Biochemist: The target is a glyoxalase/fosfomycin resistance/dioxygenase domain-containing protein from Pseudomonadota.

Its sequence is: MPQLSAYLSFDGNCAEAMRFYERVLGGRLDALIRYADAPPDAAMPVLSDEDAGRIMYARLTLDEQTLLGSDATAGHPYPGNRGVALALVYPTVSDAHRVFDHLAEGGSVTMPLQKTFWAEAYGALVDRYGTRWMVSGGRMTH

The starting minibinder is: MLYKEVNYKGYKIEVYKYKDKDGNIILKFFLNGKQIDKIKLINDDILDFIISDAIFNLIKILDQ

Structure prediction before any mutation:
Amino acid sequence: MPQLSAYLSFDGNCAEAMRFYERVLGGRLDALIRYADAPPDAAMPVLSDEDAGRIMYARLTLDEQTLLGSDATAGHPYPGNRGVALALVYPTVSDAHRVFDHLAEGGSVTMPLQKTFWAEAYGALVDRYGTRWMVSGGRMTH
Amino acid sequence: MLYKEVNYKGYKIEVYKYKDKDGNIILKFFLNGKQIDKIKLINDDILDFIISDAIFNLIKILDQ
Repeated sequence: MPQLSAYLSFDGNCAEAMRFYERVLGGRLDALIRYADAPPDAAMPVLSDEDAGRIMYARLTLDEQTLLGSDATAGHPYPGNRGVALALVYPTVSDAHRVFDHLAEGGSVTMPLQKTFWAEAYGALVDRYGTRWMVSGGRMTH
Repeated sequence: MLYKEVNYKGYKIEVYKYKDKDGNIILKFFLNGKQIDKIKLINDDILDFIISDAIFNLIKILDQ
């Protein structure tokens, strides 16, 4: 079976975002490579000074799963992460509450974590970096 | 008020959307005319994902 990973795009705050996800979700941020530190590539466009400190590649490993990230460059406008949400499912309601509250700091809550007909705890938010999350906890039907 | 309607194996699933006086979004879910849940949202940013997820889970329950 293939391995699937989410790849997030940011507009200059990838490093901050990925460190935040490491603190909240756990795992290990095992790659964080700036454009300035990448080997030269003949196919790469000319980088501005602003682009040099931006992240070309970031990898957060969550046990068997991977979250990837990078920053857009000046030559490639950042459209935002739209039409996508990441789903987190926790065995316990308390873990779901803890993670939901941390992700929501500085962000925008769409649906406060609450009981639904299908989940003991379910909620949704957009975090301060523009990533959309759906968080569930307890006994689940999906 | 009626936001979405799905017919599944003879079941009628309806989702109604309201705003309360504070500007919050209220979603009411009906199965064959009977309300089965009410969910409160602060905004509509992820609304359609939430509705799709809710309907999918209801269909899973109905298939049991």

Structural biologist: All the structures and binding outcomes we discuss are computed predictions, not measurements.

Biochemist: The first round combines L41D, F49R and N57D. The binder's Leu41, on strand 4, touches target Thr110 and Met111. On its helix, Phe49 covers target Gly83, Val84, Ala85 and Met134, and Asn57 meets target Trp118. Would this binder hold on more firmly?

Structural biologist: No, far less firmly, the prediction says. No reliable bound arrangement emerges. Putting charges against largely nonpolar surfaces is a plausible cause, but no single mutation can be blamed. The starting design remains our template, the best so far, on which each round builds.

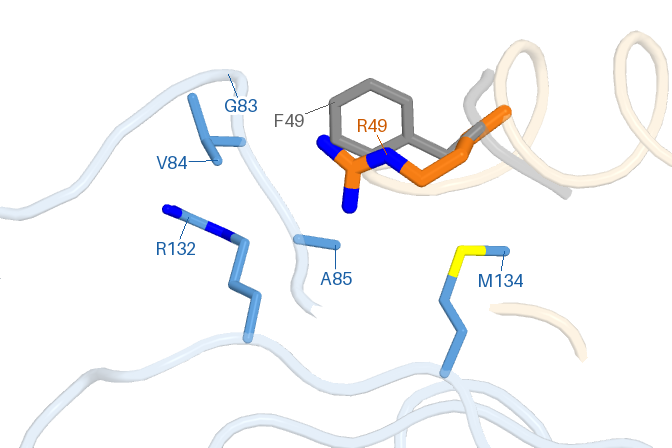
F49R is shown near target Gly83, Val84, Ala85 and Met134, with the old side chain gray, the new one orange and target residues blue. The close-ups each come from a single predicted structure, whose polar contacts are dashed; the description keeps to bonds found in a majority of the models.

Biochemist: Ala54, on the binder's helix, rests against target Phe117 and Trp118. If you tried A54K, what would you anticipate?

Structural biologist: A large decline in predicted binding. The binder's placement becomes uncertain, so I can only infer that a long, charged lysine fits poorly against those aromatic rings.

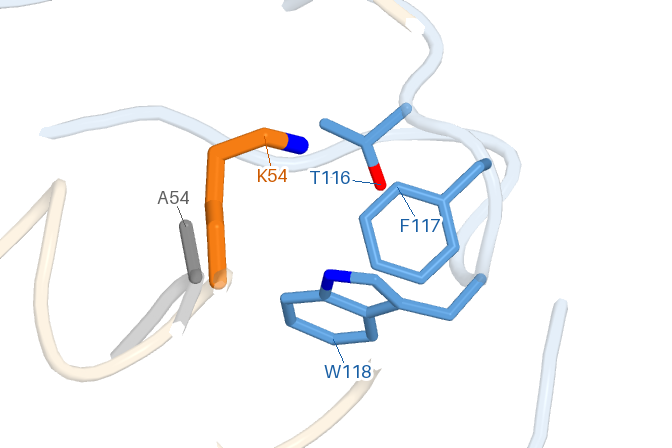
A54K is shown beside target Thr116, Phe117 and Trp118.

Biochemist: The binder's helical Asp53 hydrogen-bonds to target Tyr122 and lies against both it and Met134. Is the D53S variant going to bind worse?

Structural biologist: Yes, it is predicted to. Serine only grazes target Trp118 and Tyr122, and binder Ile46 loses touch with target Leu125 and Val126. Serine is probably too short to keep the hydrogen bond.

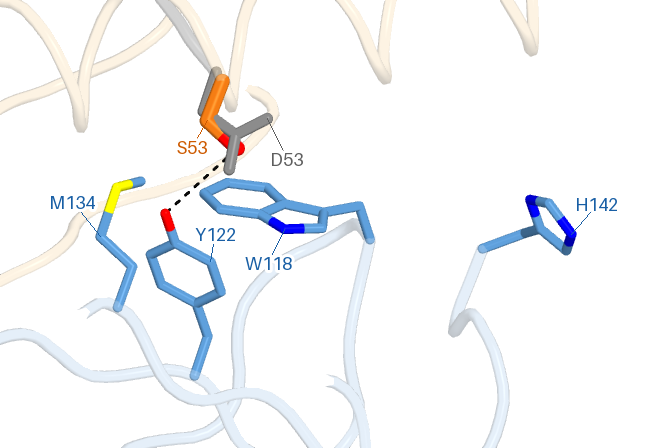
D53S is shown with target Trp118, Tyr122 and Met134.

Biochemist: N57S shortens the binder's helical residue that leans on target Trp118. Would the grip be firmer?

Structural biologist: No, the modelled grip is about as firm as before, so the template stays. Serine keeps the Trp118 contact and adds a hydrogen bond to target His142. That is the last residue of the chain, and it may be too mobile to offer much.

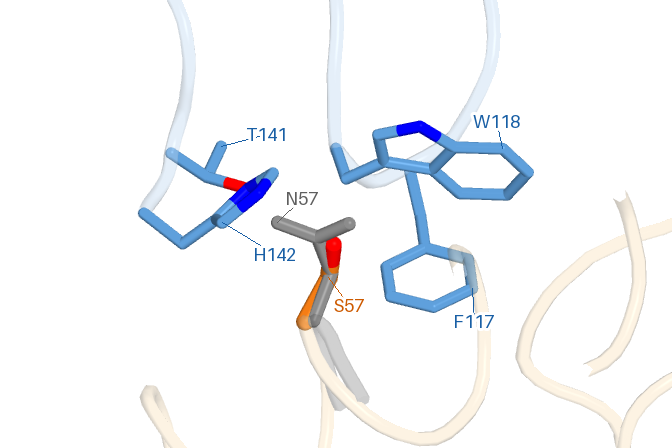
N57S is shown near target Trp118 and His142.

Biochemist: And what would you expect from N57I, at that same spot against target Trp118?

Structural biologist: A decline in computed binding. Isoleucine touches target Trp118 and His142, but binder Asn43 loses its hydrogen bond to target Thr110, and binder Asp45 and Ile46 lose target Val126 and Leu125, respectively. A branched, nonpolar side chain here may shift the binder enough to disturb its loop.

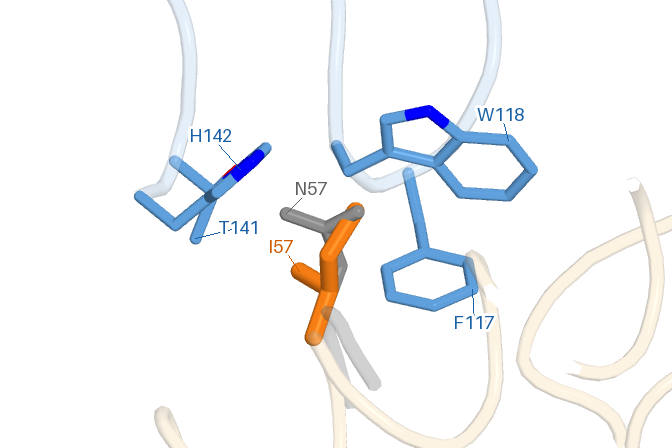
N57I is shown near target Phe117, Trp118 and His142.

Biochemist: Take L41N, I46S and D53H together. Binder Leu41 meets target Thr110 and Met111, and binder Asp53 bonds to target Tyr122. Ile46, in the binder's loop, sits on target Thr110, Ala124, Leu125, Val126, Arg132 and Met134. Will this variant bind worse?

Structural biologist: Yes, worse by prediction, with no placement dependable enough to read contacts from. Lost nonpolar packing on the target's strands and removal of the aspartate could both contribute.

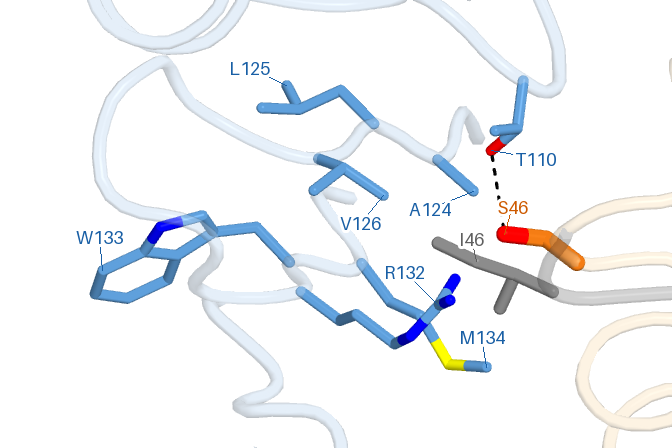
I46S is shown among target Thr110, Ala124, Leu125, Val126, Arg132 and Met134.

Biochemist: Now K40R, I50K and D53E. On the binder, Lys40 in strand 4 bonds through its backbone to target Gln114, helical Ile50 nestles against target Met111, Tyr122 and Ala124, and Asp53 bonds to that tyrosine. Would these mutations tighten the hold?

Structural biologist: No, the predicted hold is far weaker, and the complex has no trustworthy geometry. I suspect the cost of burying lysine in place of Ile50, though this round cannot isolate it.

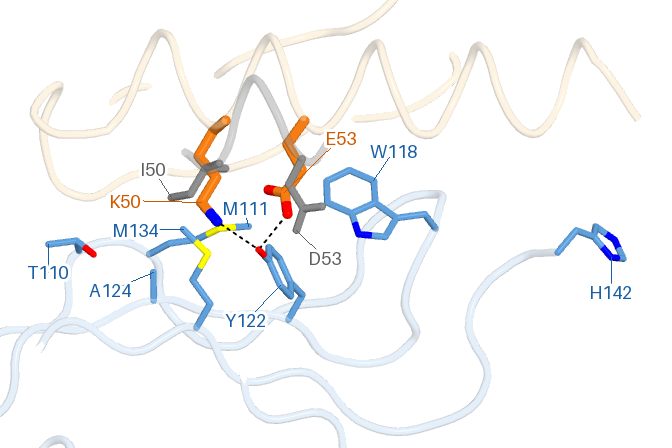
I50K and D53E are shown with target Met111, Tyr122, Ala124 and Met134.

Biochemist: What would you anticipate from N43S, N57L and L58F? The binder's loop residue Asn43 hydrogen-bonds to target Ser108, Thr110 and the Val109 backbone. Its helical Asn57 and Leu58 touch target Trp118 and Phe117, respectively.

Structural biologist: A predicted decline. Binder Leu57 and Phe58 both meet target Phe117, and Leu57 also touches Trp118, but binder Ser43 makes only a backbone bond to target Thr110. Elsewhere, binder Ile39 and Ile42 gain packing while Asp45 and Ile46 lose some. Losing the asparagine's hydrogen bonds may matter, but so may either helix mutation.

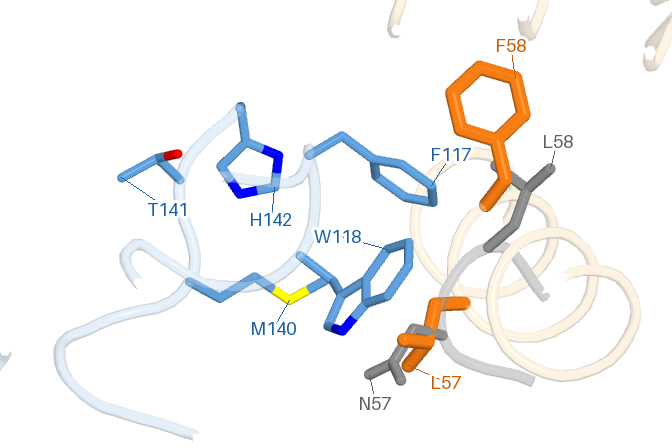
N57L and L58F are shown beside target Phe117 and Trp118.

Biochemist: L58I alone changes the shape of the binder's helical leucine against target Phe117. Is that going to bind worse?

Structural biologist: No, about equally in the model, and it is not kept. Isoleucine still reaches Phe117, although binder Ala54 no longer does. Either aliphatic shape seems to serve.

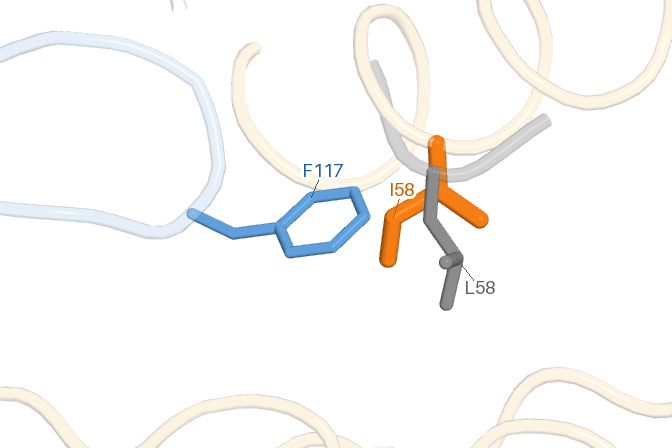
L58I is shown beside target Phe117.

Biochemist: I46L alters the binder's loop residue lying across target Thr110, Ala124, Leu125, Val126, Arg132 and Met134. Would it hold more firmly?

Structural biologist: Yes, more firmly by prediction, and this becomes the template. Leucine keeps Thr110, Ala124, Leu125 and Arg132 but gives up Val126 and Met134, while binder Gln64 picks up target His142. The contacts alone don't explain the gain. Perhaps leucine's branching sits more comfortably on these strands.

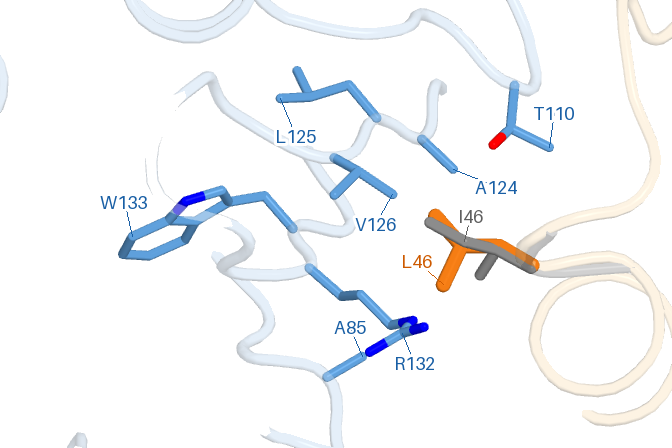
I46L is shown among target Thr110, Ala124, Leu125, Val126 and Arg132.

Biochemist: If you tried L41V, trimming the binder's strand residue on target Thr110 and Met111, what would you expect?

Structural biologist: Essentially no change in predicted binding, so leucine stays. Valine retains Thr110 and lets go of Met111, suggesting that a smaller nonpolar group is adequate here.

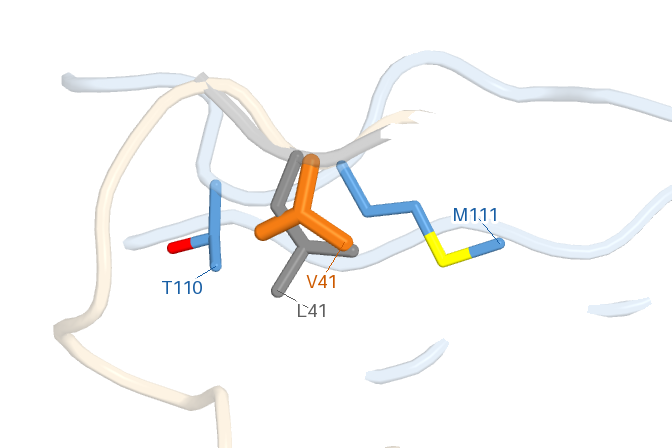
L41V is shown with target Thr110 and Met111.

Biochemist: In this template, Lys60 on the binder's helix rests against target His142. Will K60L bind worse?

Structural biologist: No, it is expected to bind about equally, and the template is unchanged. Leucine finds no lasting partner on the target, so the histidine contact probably contributes little.

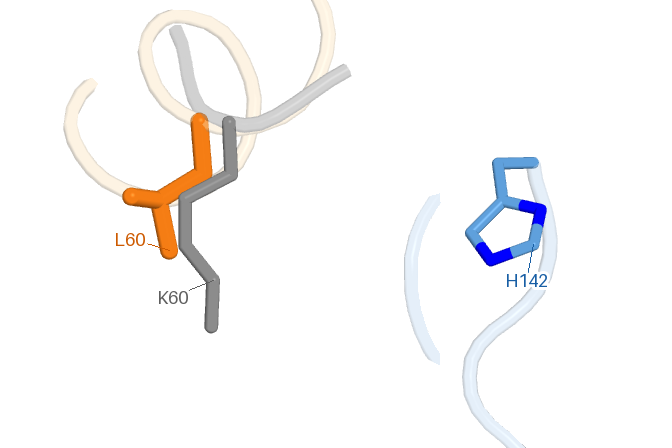
K60L is shown with target His142.

Biochemist: Asp37, on binder strand 4, lies against target Phe117 and hydrogen-bonds to its backbone. Would D37Q give a firmer hold?

Structural biologist: No, the computed hold is much as before, and aspartate stays. Glutamine preserves both interactions and reaches target Thr116, while binder Leu41, Ile50 and Ala54 each lose some packing. The negative charge appears dispensable when the hydrogen bond survives.

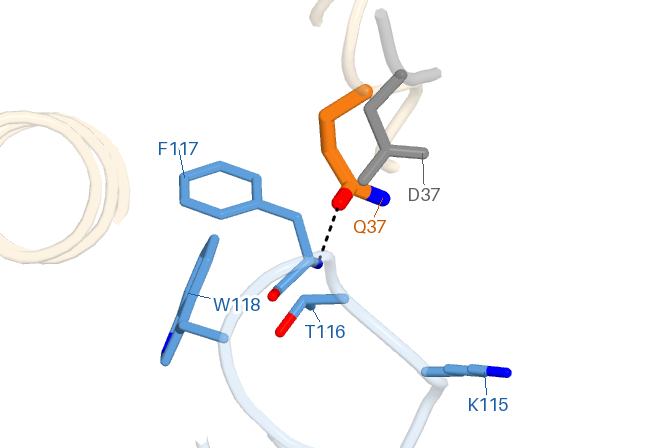
D37Q is shown near target Thr116 and Phe117.

Biochemist: Binder Lys40, on that strand, makes a backbone hydrogen bond to target Gln114. What do you anticipate from K40L?

Structural biologist: An improvement in predicted binding, so it joins I46L in the template. The backbone bond persists and binder Gln64 leaves target His142, neither of which explains the result. Leucine might stabilize the binder's own strand, but that is conjecture.

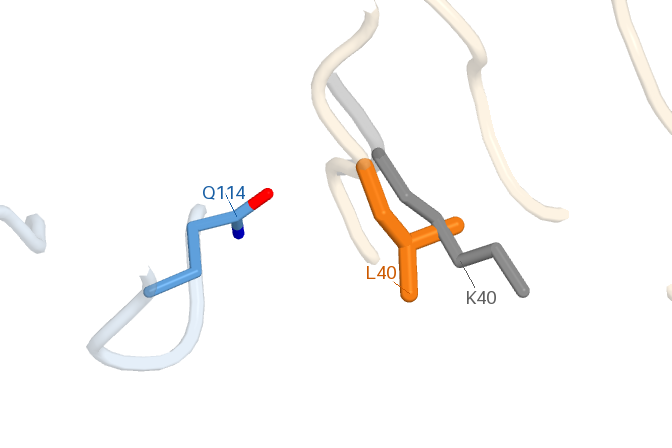
K40L is shown beside target Gln114.

Biochemist: D53F puts a ring where the binder's helical aspartate bonds to target Tyr122 and touches Met134. Is it going to bind worse?

Structural biologist: Yes, far worse in the prediction. Phenylalanine contacts target Trp118 and Tyr122 without the hydrogen bond, and binder Ile50 loses Tyr122. New contacts from binder Ile39 and Asp45 don't compensate. As with serine, the missing bond is a likely cause, perhaps compounded here by bulk.

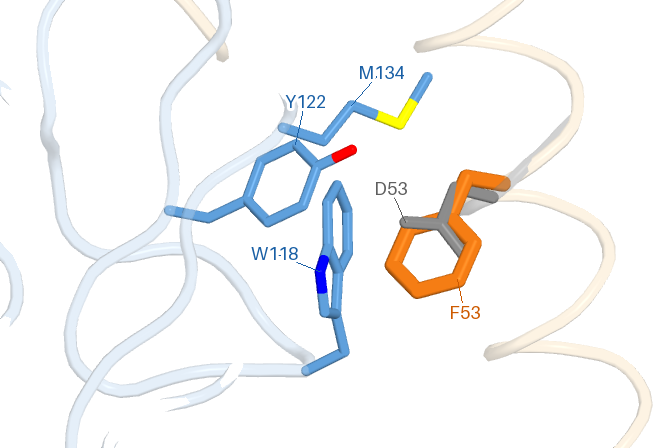
D53F is shown with target Trp118, Tyr122 and Met134.

Biochemist: Consider I39L, L47M and A54G. Binder Ile39, on strand 4, touches target Met111. On the binder's helix, Leu47 has no consistent target contact, and Ala54 meets target Phe117 and Trp118. Would this combination hold more firmly?

Structural biologist: Yes, it is predicted to, and all three enter the template. Binder Leu39 keeps target Met111 and adds Thr116 and Trp118. Binder Met47 just brushes target Thr110, as Gly54 does the two aromatic rings. Binder Phe29 now meets target Phe117, and binder Asp45 regains a salt bridge to target Arg132, seen in the starting design. Leucine's wider reach may help, possibly with room made by glycine, but the effects can't be separated.

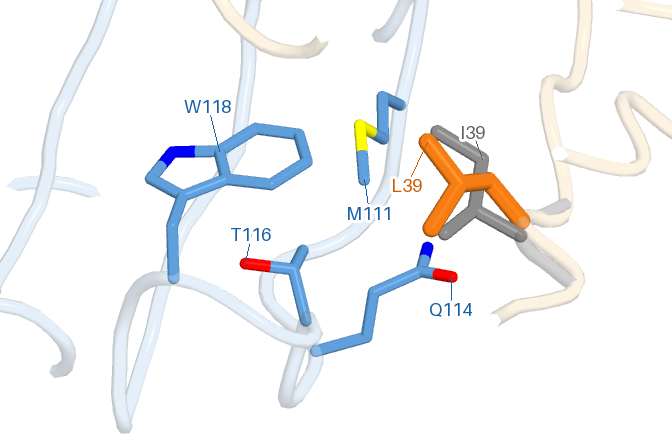
I39L is shown among target Met111, Thr116 and Trp118.

Biochemist: Which design comes out best overall?

Structural biologist: The one carrying I39L, K40L, I46L, L47M and A54G. It is predicted to bind far better than the start, and its interface is modelled with confidence.

Its sequence is: MLYKEVNYKGYKIEVYKYKDKDGNIILKFFLNGKQIDKLLLINDDLMDFIISDGIFNLIKILDQ

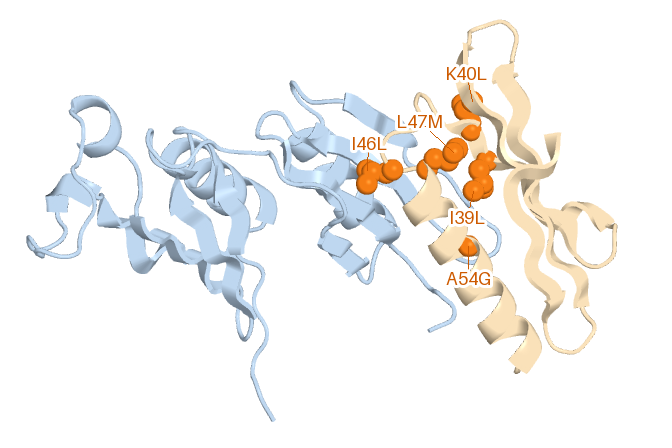
The whole final complex is shown with the target pale blue, the binder pale orange and side chains that differ from the start as orange spheres.

Biochemist: So what does this target want from a binder?

Structural biologist: The predictions favor nonpolar side chains on two neighboring surfaces. Around the target's strands, from Thr110 and Met111 to Ala124 and Met134, the binder places Leu41, Leu46, Phe49 and Ile50. Leucine is preferred to isoleucine at 46, and valine is tolerated at 41. Against the target's Phe117 and Trp118 loop, it sets Phe29, Ile36, Leu39, Leu58 and Ile61, with a small residue at 54.

They also favor keeping the polar anchors, most clearly binder Asp53 with target Tyr122. The best design retains the hydrogen bonds of its Asn43, the salt bridge of its Asp45, and backbone bonds from its Leu40 and Ile42. Leucine outperforms lysine at binder position 40, while 37 accepts aspartate or glutamine, and 57 asparagine or serine.

They argue against lysine at 54, isoleucine at 57, and serine or phenylalanine at 53. Charged or polar replacements at 41, 46, 49 and 50 also look best avoided, though that evidence comes only from combined mutations.